Scientist: The surface our nanobody covers is mostly helical, with a strand and some loop at its edge. It belongs to an Asp23/Gls24 family envelope stress response protein from Erysipelotrichaceae.

The target sequence is: MAQDYVVLNEKNENGLIAINKTVFKSIAEISIDDIENAIRVPQARFTKPLTVKVDDNQLHITADIKVKYGANVAATCELVQNKIYENIVFMTGFKPADVTVNVIDFEI

The starting nanobody is: QVQLVESGGGLVQAGGSLRLSCAASGSSIGSYYVGWYRQAPGKQRELVAAIVNDIPYLYADSVKGRFTLSRDNAKNTVYLQMNSLKPEDTAVYYCNVLRKGFYWGQGTQVTVSS

Backbone model:
Amino acid sequence: MAQDYVVLNEKNENGLIAINKTVFKSIAEISIDDIENAIRVPQARFTKPLTVKVDDNQLHITADIKVKYGANVAATCELVQNKIYENIVFMTGFKPADVTVNVIDFEI
Amino acid sequence: QVQLVESGGGLVQAGGSLRLSCAASGSSIGSYYVGWYRQAPGKQRELVAAIVNDIPYLYADSVKGRFTLSRDNAKNTVYLQMNSLKPEDTAVYYCNVLRKGFYWGQGTQVTVSS
């Protein structure tokens, strides 16, 4: 079931604590900006470089990035993936189900 | 480097209000995450409230409905408005900012008397 939010913790609460998926988009953007060789792709009308989906309270993140020409692509992707995951856990307490990083272009 | 200055703490009677400020300097644009934490004597530091960009997204249950986060991007400052203060809110309050790593301020003391 598709959702616009995740539910954090239902233990000991009379209501829900929910975090809108736009928060996770913002965290992912911040995370990419922290990786030296990764370049965030601007969102445009027909380009959605950062996708956040929530299905059955499972958080799925896909990030399309550019990599600086000459950088180690695999290492950069791994750094981005780990940073997104780690920051989401630290900032929200919620563990993403997966984080996918795609390289769509290189930047000179 | 990001330098953080918390201010606005002090002594207040129960039921009173304070507004804490976390001012950032030395960073380029886009301090995007700010978390307010507090630490009472002999206790672990705990998250109180958090904001990403302009969206407050998390409040501790103990402060929900009483504390409000806001942001003034022109002043590069995040505010924590604390209303209906209780003695249990007595602690040192710290701001935490994510910008190429996490940075902590030195803290501001809040003391709520009966």

Numbering runs sequentially along each chain, with no antibody scheme. Where do the two meet?

Colleague: Every structure and binding effect here is computed, and none is measured. The binder's Tyr33 rests on the target's Met91, while its CDR2 reaches Ile19, Val23, Ser26 and Met91, with Asn53 hydrogen-bonding to Ser26. CDR3 meets the target's Ile30 and Phe90.

Scientist: The first step is V52I in CDR2, where the binder's valine lies against the target's Ser26. Does the variant hold on more tightly?

Colleague: Seemingly yes, by the prediction. Isoleucine keeps Ser26 and also reaches the target's Ile27 and Ile30. Its extra carbon probably fills space beside those nonpolar side chains. V52I is carried forward as the running best.

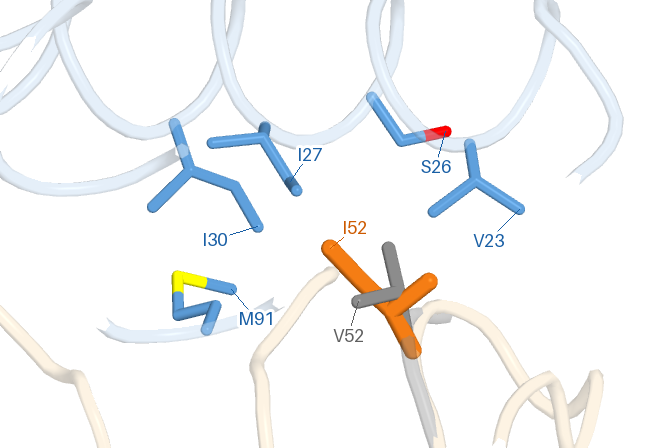
V52I beside the target's Val23, Ser26, Ile27, Ile30 and Met91, with the old side chain gray, the new one orange and target residues blue. Each close-up shows one of several predicted models, with close polar atoms joined by dashes; only those that persist from model to model count as bonds in the text.

Scientist: In CDR3, the backbone of the binder's Lys100 hydrogen-bonds to the target's Asp34. Is K100R likely to harm binding?

Colleague: No, it is likely neutral. Arginine makes the same backbone bond, which presumably depends little on which positive side chain is attached. Lysine stays.

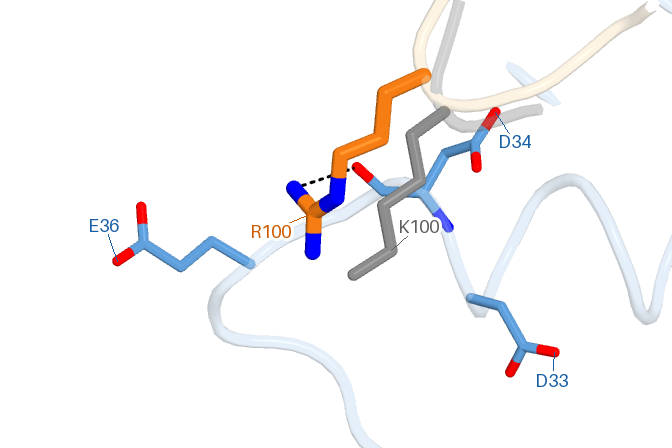
K100R with the target's Asp33, Asp34 and Glu36.

Scientist: The binder's Leu98, also in CDR3, leans on the target's Ile30. Could L98Y cost some grip?

Colleague: No, the predicted grip tightens greatly. Tyrosine lies against the target's Ile30, Asp34, Asn87 and Met91, and hydrogen-bonds to Asp34 and Asn87. That patch is partly greasy and partly polar, so a ring tipped with a hydroxyl plausibly satisfies both parts. Although the binder's Ile52 loses its contact with Ile30, the running best now carries V52I+L98Y.

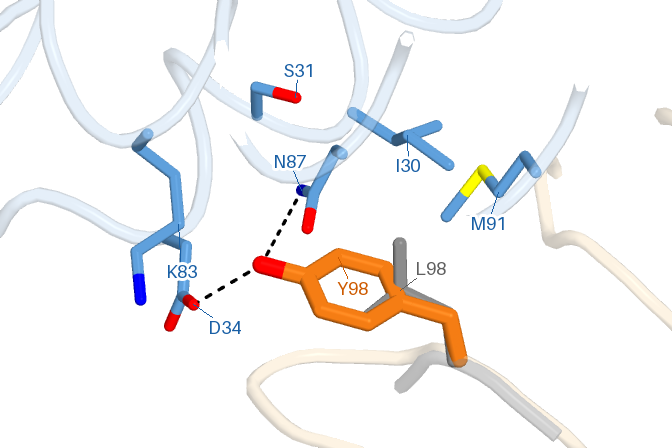
L98Y among the target's Ile30, Ser31, Asp34, Lys83, Asn87 and Met91.

Scientist: Take the binder's Tyr98, with that packing and its bonds to Asp34 and Asn87. Does Y98V leave binding intact?

Colleague: No, it severely impairs predicted binding. Valine touches only the target's Met91, and the binder's Phe102 loses that same partner. Elsewhere, the binder's Ile52 regains Ile30, Asn96 settles on Phe90 and Gly101 makes a backbone bond to Asp34. These apparently cannot replace tyrosine's reach and hydroxyl, so Tyr98 stays.

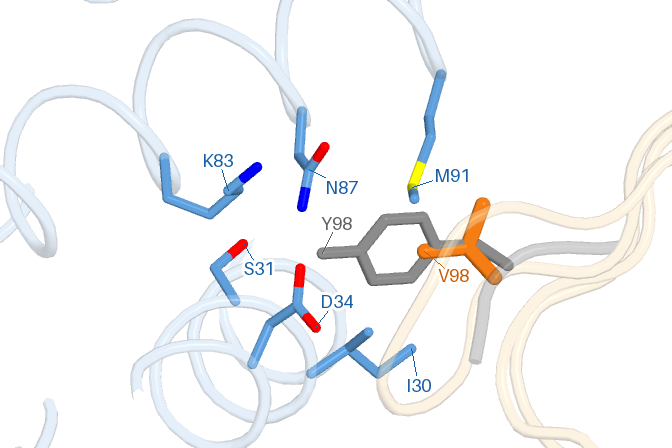
Y98V among the target's Ile30, Ser31, Asp34, Lys83, Asn87 and Met91.

Scientist: Tyr57, in the binder's CDR2, covers the target's Ile19, Val23 and Met91 and hydrogen-bonds to the Met91 backbone. Does Y57Q hold the target more tightly?

Colleague: Seemingly not; its modelled grip loosens sharply. Glutamine finds no lasting contact, and the binder's Ile52 slips off Ser26. The binder's Leu58 gains packing with Ile19 and Thr92, and its Trp104 with Phe90, without making up the loss. Glutamine can hydrogen-bond, but probably lacks the broad nonpolar face this patch needs. The swap is dropped.

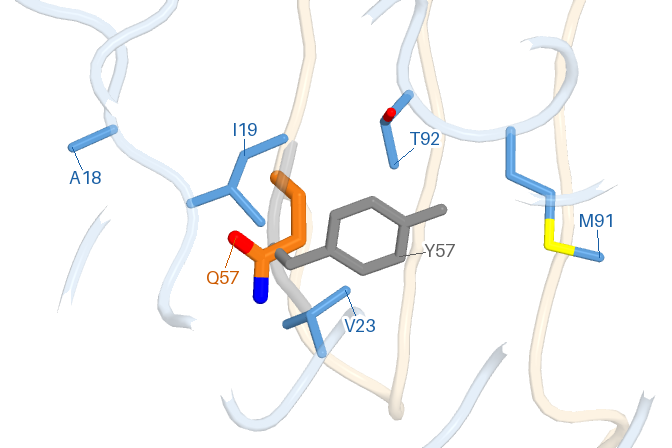
Y57Q near the target's Ala18, Ile19, Val23, Met91 and Thr92.

Scientist: The binder's Asn96 in CDR3 only grazes the target's Phe90. Is N96Y likely to be harmful?

Colleague: Yes, it is predicted to be. Tyrosine does pack against Phe90, and the binder's Lys64 gains a hydrogen bond to the backbone of the target's Leu16. Those gains don't explain the decline, though the added bulk may be awkward here. Asparagine stays.

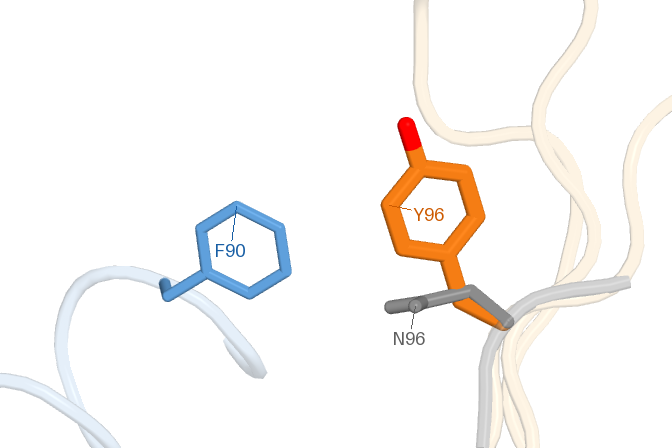
N96Y beside the target's Phe90.

Scientist: Further along CDR3, the binder's Phe102 sits against the target's Phe90 and Met91. Could F102M weaken the grip?

Colleague: No, the computed grip stays about as before. Methionine keeps Phe90 and gives up Met91, while the binder's Asn96 and Trp104 close onto Phe90. Another sizeable nonpolar side chain seems adequate, perhaps with help from those neighbours. The running best keeps phenylalanine.

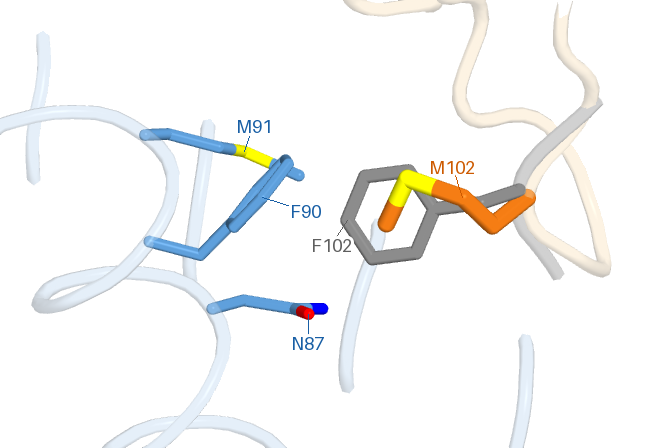
F102M with the target's Asn87, Phe90 and Met91.

Scientist: The binder's Ile55 in CDR2 has no consistent contact with the target. Does I55V leave binding intact?

Colleague: Yes, predicted binding is essentially untouched. Valine finds no regular partner either, so trimming a carbon probably takes nothing from the interface. The swap is not kept.

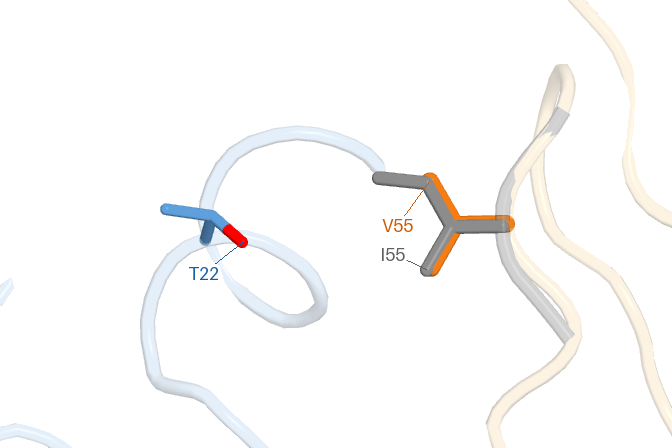
I55V with the target's Thr22.

Scientist: In CDR1, the binder's Ser31 just brushes the target's Ile30. Does the S31Q variant hold on more tightly?

Colleague: Seemingly not; its expected grip stays similar. Glutamine also only skims Ile30. A longer polar side chain presumably has little to offer that nonpolar neighbour, and serine remains.

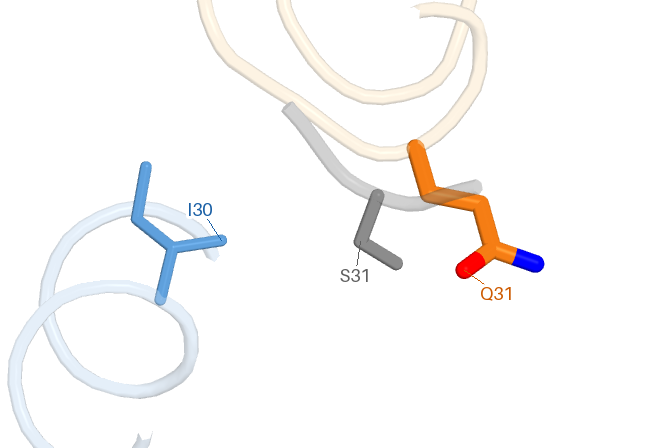
S31Q near the target's Ile30.

Scientist: Back at the binder's Asn96, with its faint touch on the target's Phe90, is N96R likely to hurt binding?

Colleague: Yes, it is likely harmful. Arginine makes no stable contact, and the binder's framework residue Tyr37 loses its packing with Phe90. Like tyrosine, arginine is much larger than asparagine and may disturb the fit around that ring. The running best is unchanged.

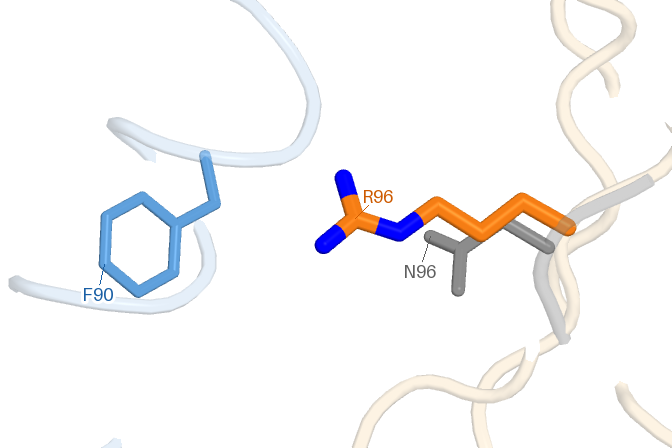
N96R beside the target's Phe90.

Scientist: Could Y57V cost some grip? It replaces the binder's ring that covers the target's Ile19, Val23 and Met91 and bonds to the Met91 backbone.

Colleague: Yes, the predicted grip loosens drastically. The variant cannot be placed on the target with confidence, so there are no new contacts to trust. Valine is presumably too short to span the patch, and its side chain cannot hydrogen-bond. Tyr57 stays.

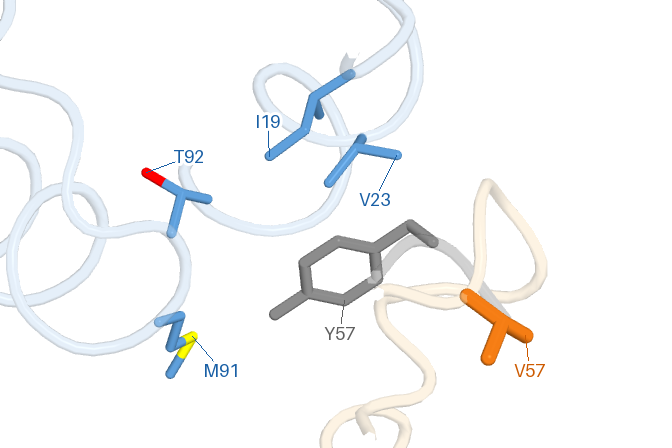
Y57V laid onto the earlier design's pose, with the target's Ile19, Val23, Met91 and Thr92.

Scientist: Does N96M leave binding intact, given that the binder's asparagine hardly meets the target's Phe90?

Colleague: No, it impairs binding in the prediction. Methionine packs against Phe90, so again the contacts don't account for the loss. Aromatic, charged and flexible nonpolar replacements all fare worse, which suggests that their shared trait, greater size, is the trouble. Asn96 is retained.

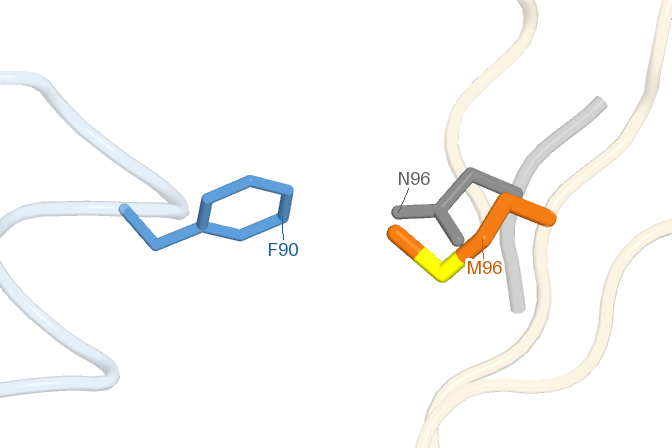
N96M beside the target's Phe90.

Scientist: In the running best, the binder's Ile52 nestles against the target's Val23, Ser26 and Ile27. Does I52Y give a tighter hold?

Colleague: Seemingly not; the modelled grip is far looser. Tyrosine touches Ser26 and bonds to its backbone, but loses Val23 and Ile27, and the binder's Tyr57 no longer packs against Met91. The binder's Lys64 gains a bond to the Leu16 backbone, and its Asn96 and Trp104 meet Phe90. The site probably has room for slightly more than valine, but not for this ring. Isoleucine stays.

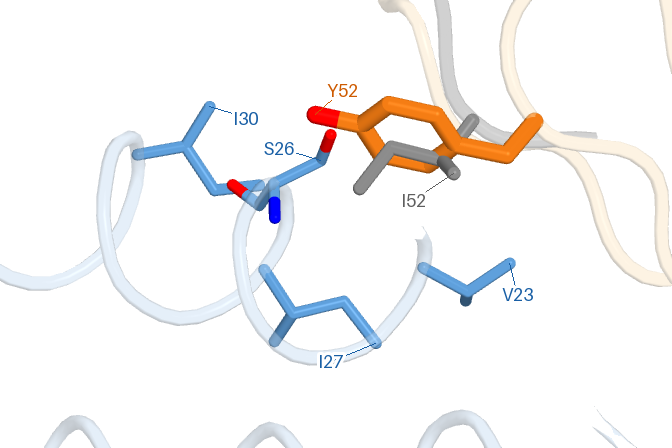
I52Y against the target's Val23, Ser26, Ile27 and Ile30.

Scientist: Is I55S likely to be harmful, at the binder's isoleucine that has no regular partner on the target?

Colleague: No, it is likely neutral. Serine makes no lasting contact either. Since both smaller nonpolar and smaller polar residues are tolerated, this side chain probably contributes little to binding. The running best keeps Ile55.

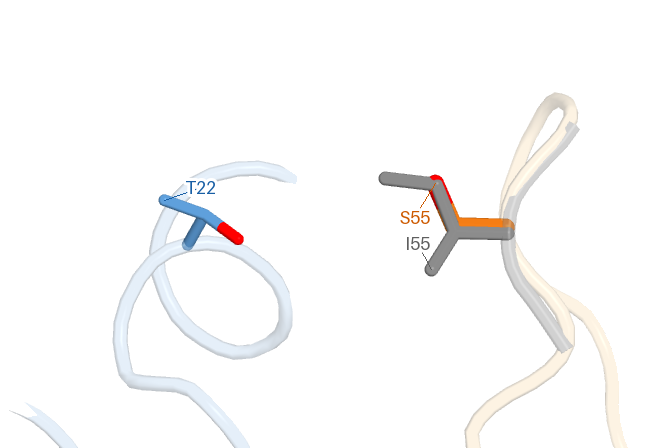
I55S with the target's Thr22.

Scientist: Leu58 in the binder's CDR2 lightly touches the target's Leu8, Ile17, Ile19, Met91 and Thr92. Could L58K cost some grip?

Colleague: Yes, the computed grip loosens. Lysine forms a hydrogen bond to the backbone of Thr92, but the surroundings are mostly nonpolar. That bond may not repay the cost of putting a charge there and giving up leucine's light contacts. The swap is set aside.

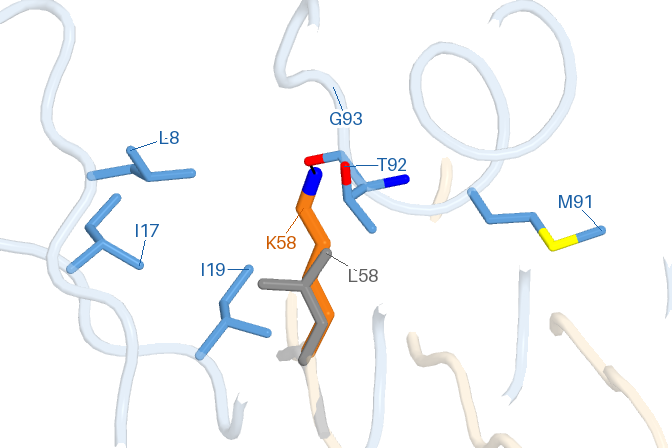
L58K near the target's Leu8, Ile17, Ile19, Met91, Thr92 and Gly93.

Scientist: Does Y57I leave binding intact? The binder's tyrosine there spans the target's Ile19, Val23 and Met91 and has that backbone bond to Met91.

Colleague: No, predicted binding is badly impaired. Isoleucine reaches only Val23, and the binder's Ile52 loses Ser26. Together with glutamine and valine, this suggests that neither polarity nor greasiness alone is enough. Tyrosine offers both a broad ring and a hydroxyl, and it stays.

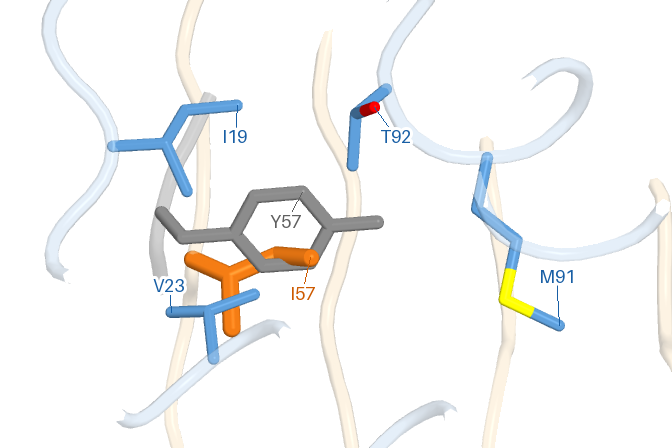
Y57I near the target's Ile19, Val23, Met91 and Thr92.

Scientist: Tyr33 in the binder's CDR1 rests on the target's Met91. Does the Y33T variant hold on more tightly?

Colleague: Seemingly not; its predicted grip is much weaker. No reliable bound arrangement emerges, so the reason is uncertain. Threonine may be too small to cover Met91, or the ring may help support neighbouring loops. Tyr33 is kept.

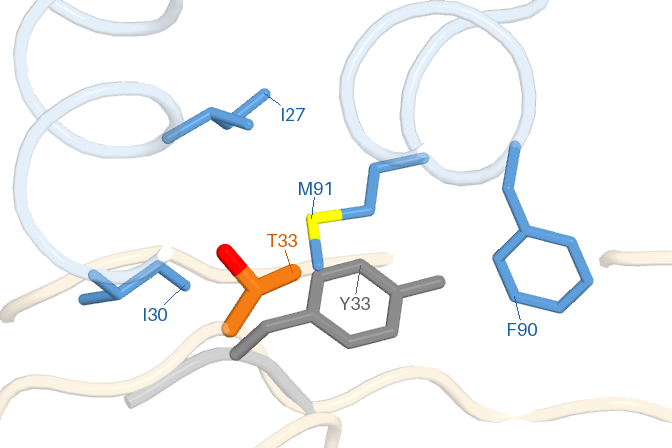
Y33T laid onto the earlier design's pose, with the target's Ile27, Ile30, Phe90 and Met91.

Scientist: Which design comes out best overall?

Colleague: The one carrying V52I+L98Y. It is predicted to bind far better than the start, and its interface is modelled with confidence.

Its sequence is: QVQLVESGGGLVQAGGSLRLSCAASGSSIGSYYVGWYRQAPGKQRELVAAIINDIPYLYADSVKGRFTLSRDNAKNTVYLQMNSLKPEDTAVYYCNVYRKGFYWGQGTQVTVSS

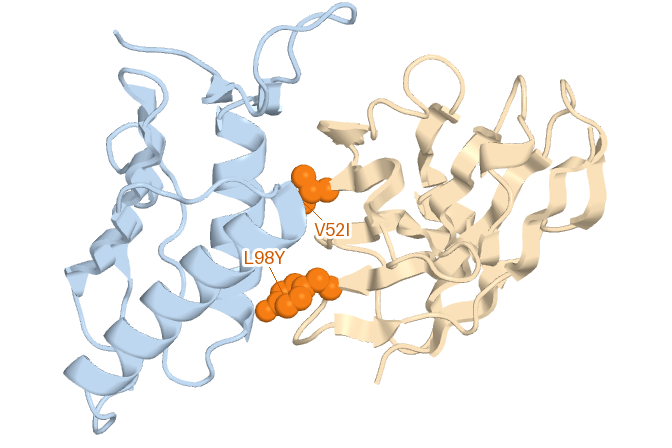
The whole final complex, with the target pale blue, the binder pale orange and the side chains that differ from the start as orange spheres.

Scientist: So what does this target want from a binder?

Colleague: The predictions favor aromatic side chains gathered around the target's Met91, above all the binder's tyrosines at 33, 57 and 98. Tyr57 covers the target's Ile19 and Val23 and bonds to the Met91 backbone, while Tyr98 joins packing against Ile30 with bonds to Asp34 and Asn87. Binder position 52 suits a medium, branched nonpolar residue, with isoleucine fitting against the target's Val23, Ser26 and Ile27. The binder's Asn53 bond to Ser26 and Tyr37 contact with Phe90 complete the interface, though neither position is varied here. Position 102 accepts phenylalanine or methionine against Phe90, and the swaps tried at 31, 55 and 100 make little difference.

The predictions argue against shrinking the tyrosines at 33, 57 and 98, putting a bulky ring at 52, enlarging Asn96 or placing lysine at 58. They favor side chains that match the local size and chemistry, since an added contact or hydrogen bond can still come with weaker predicted binding.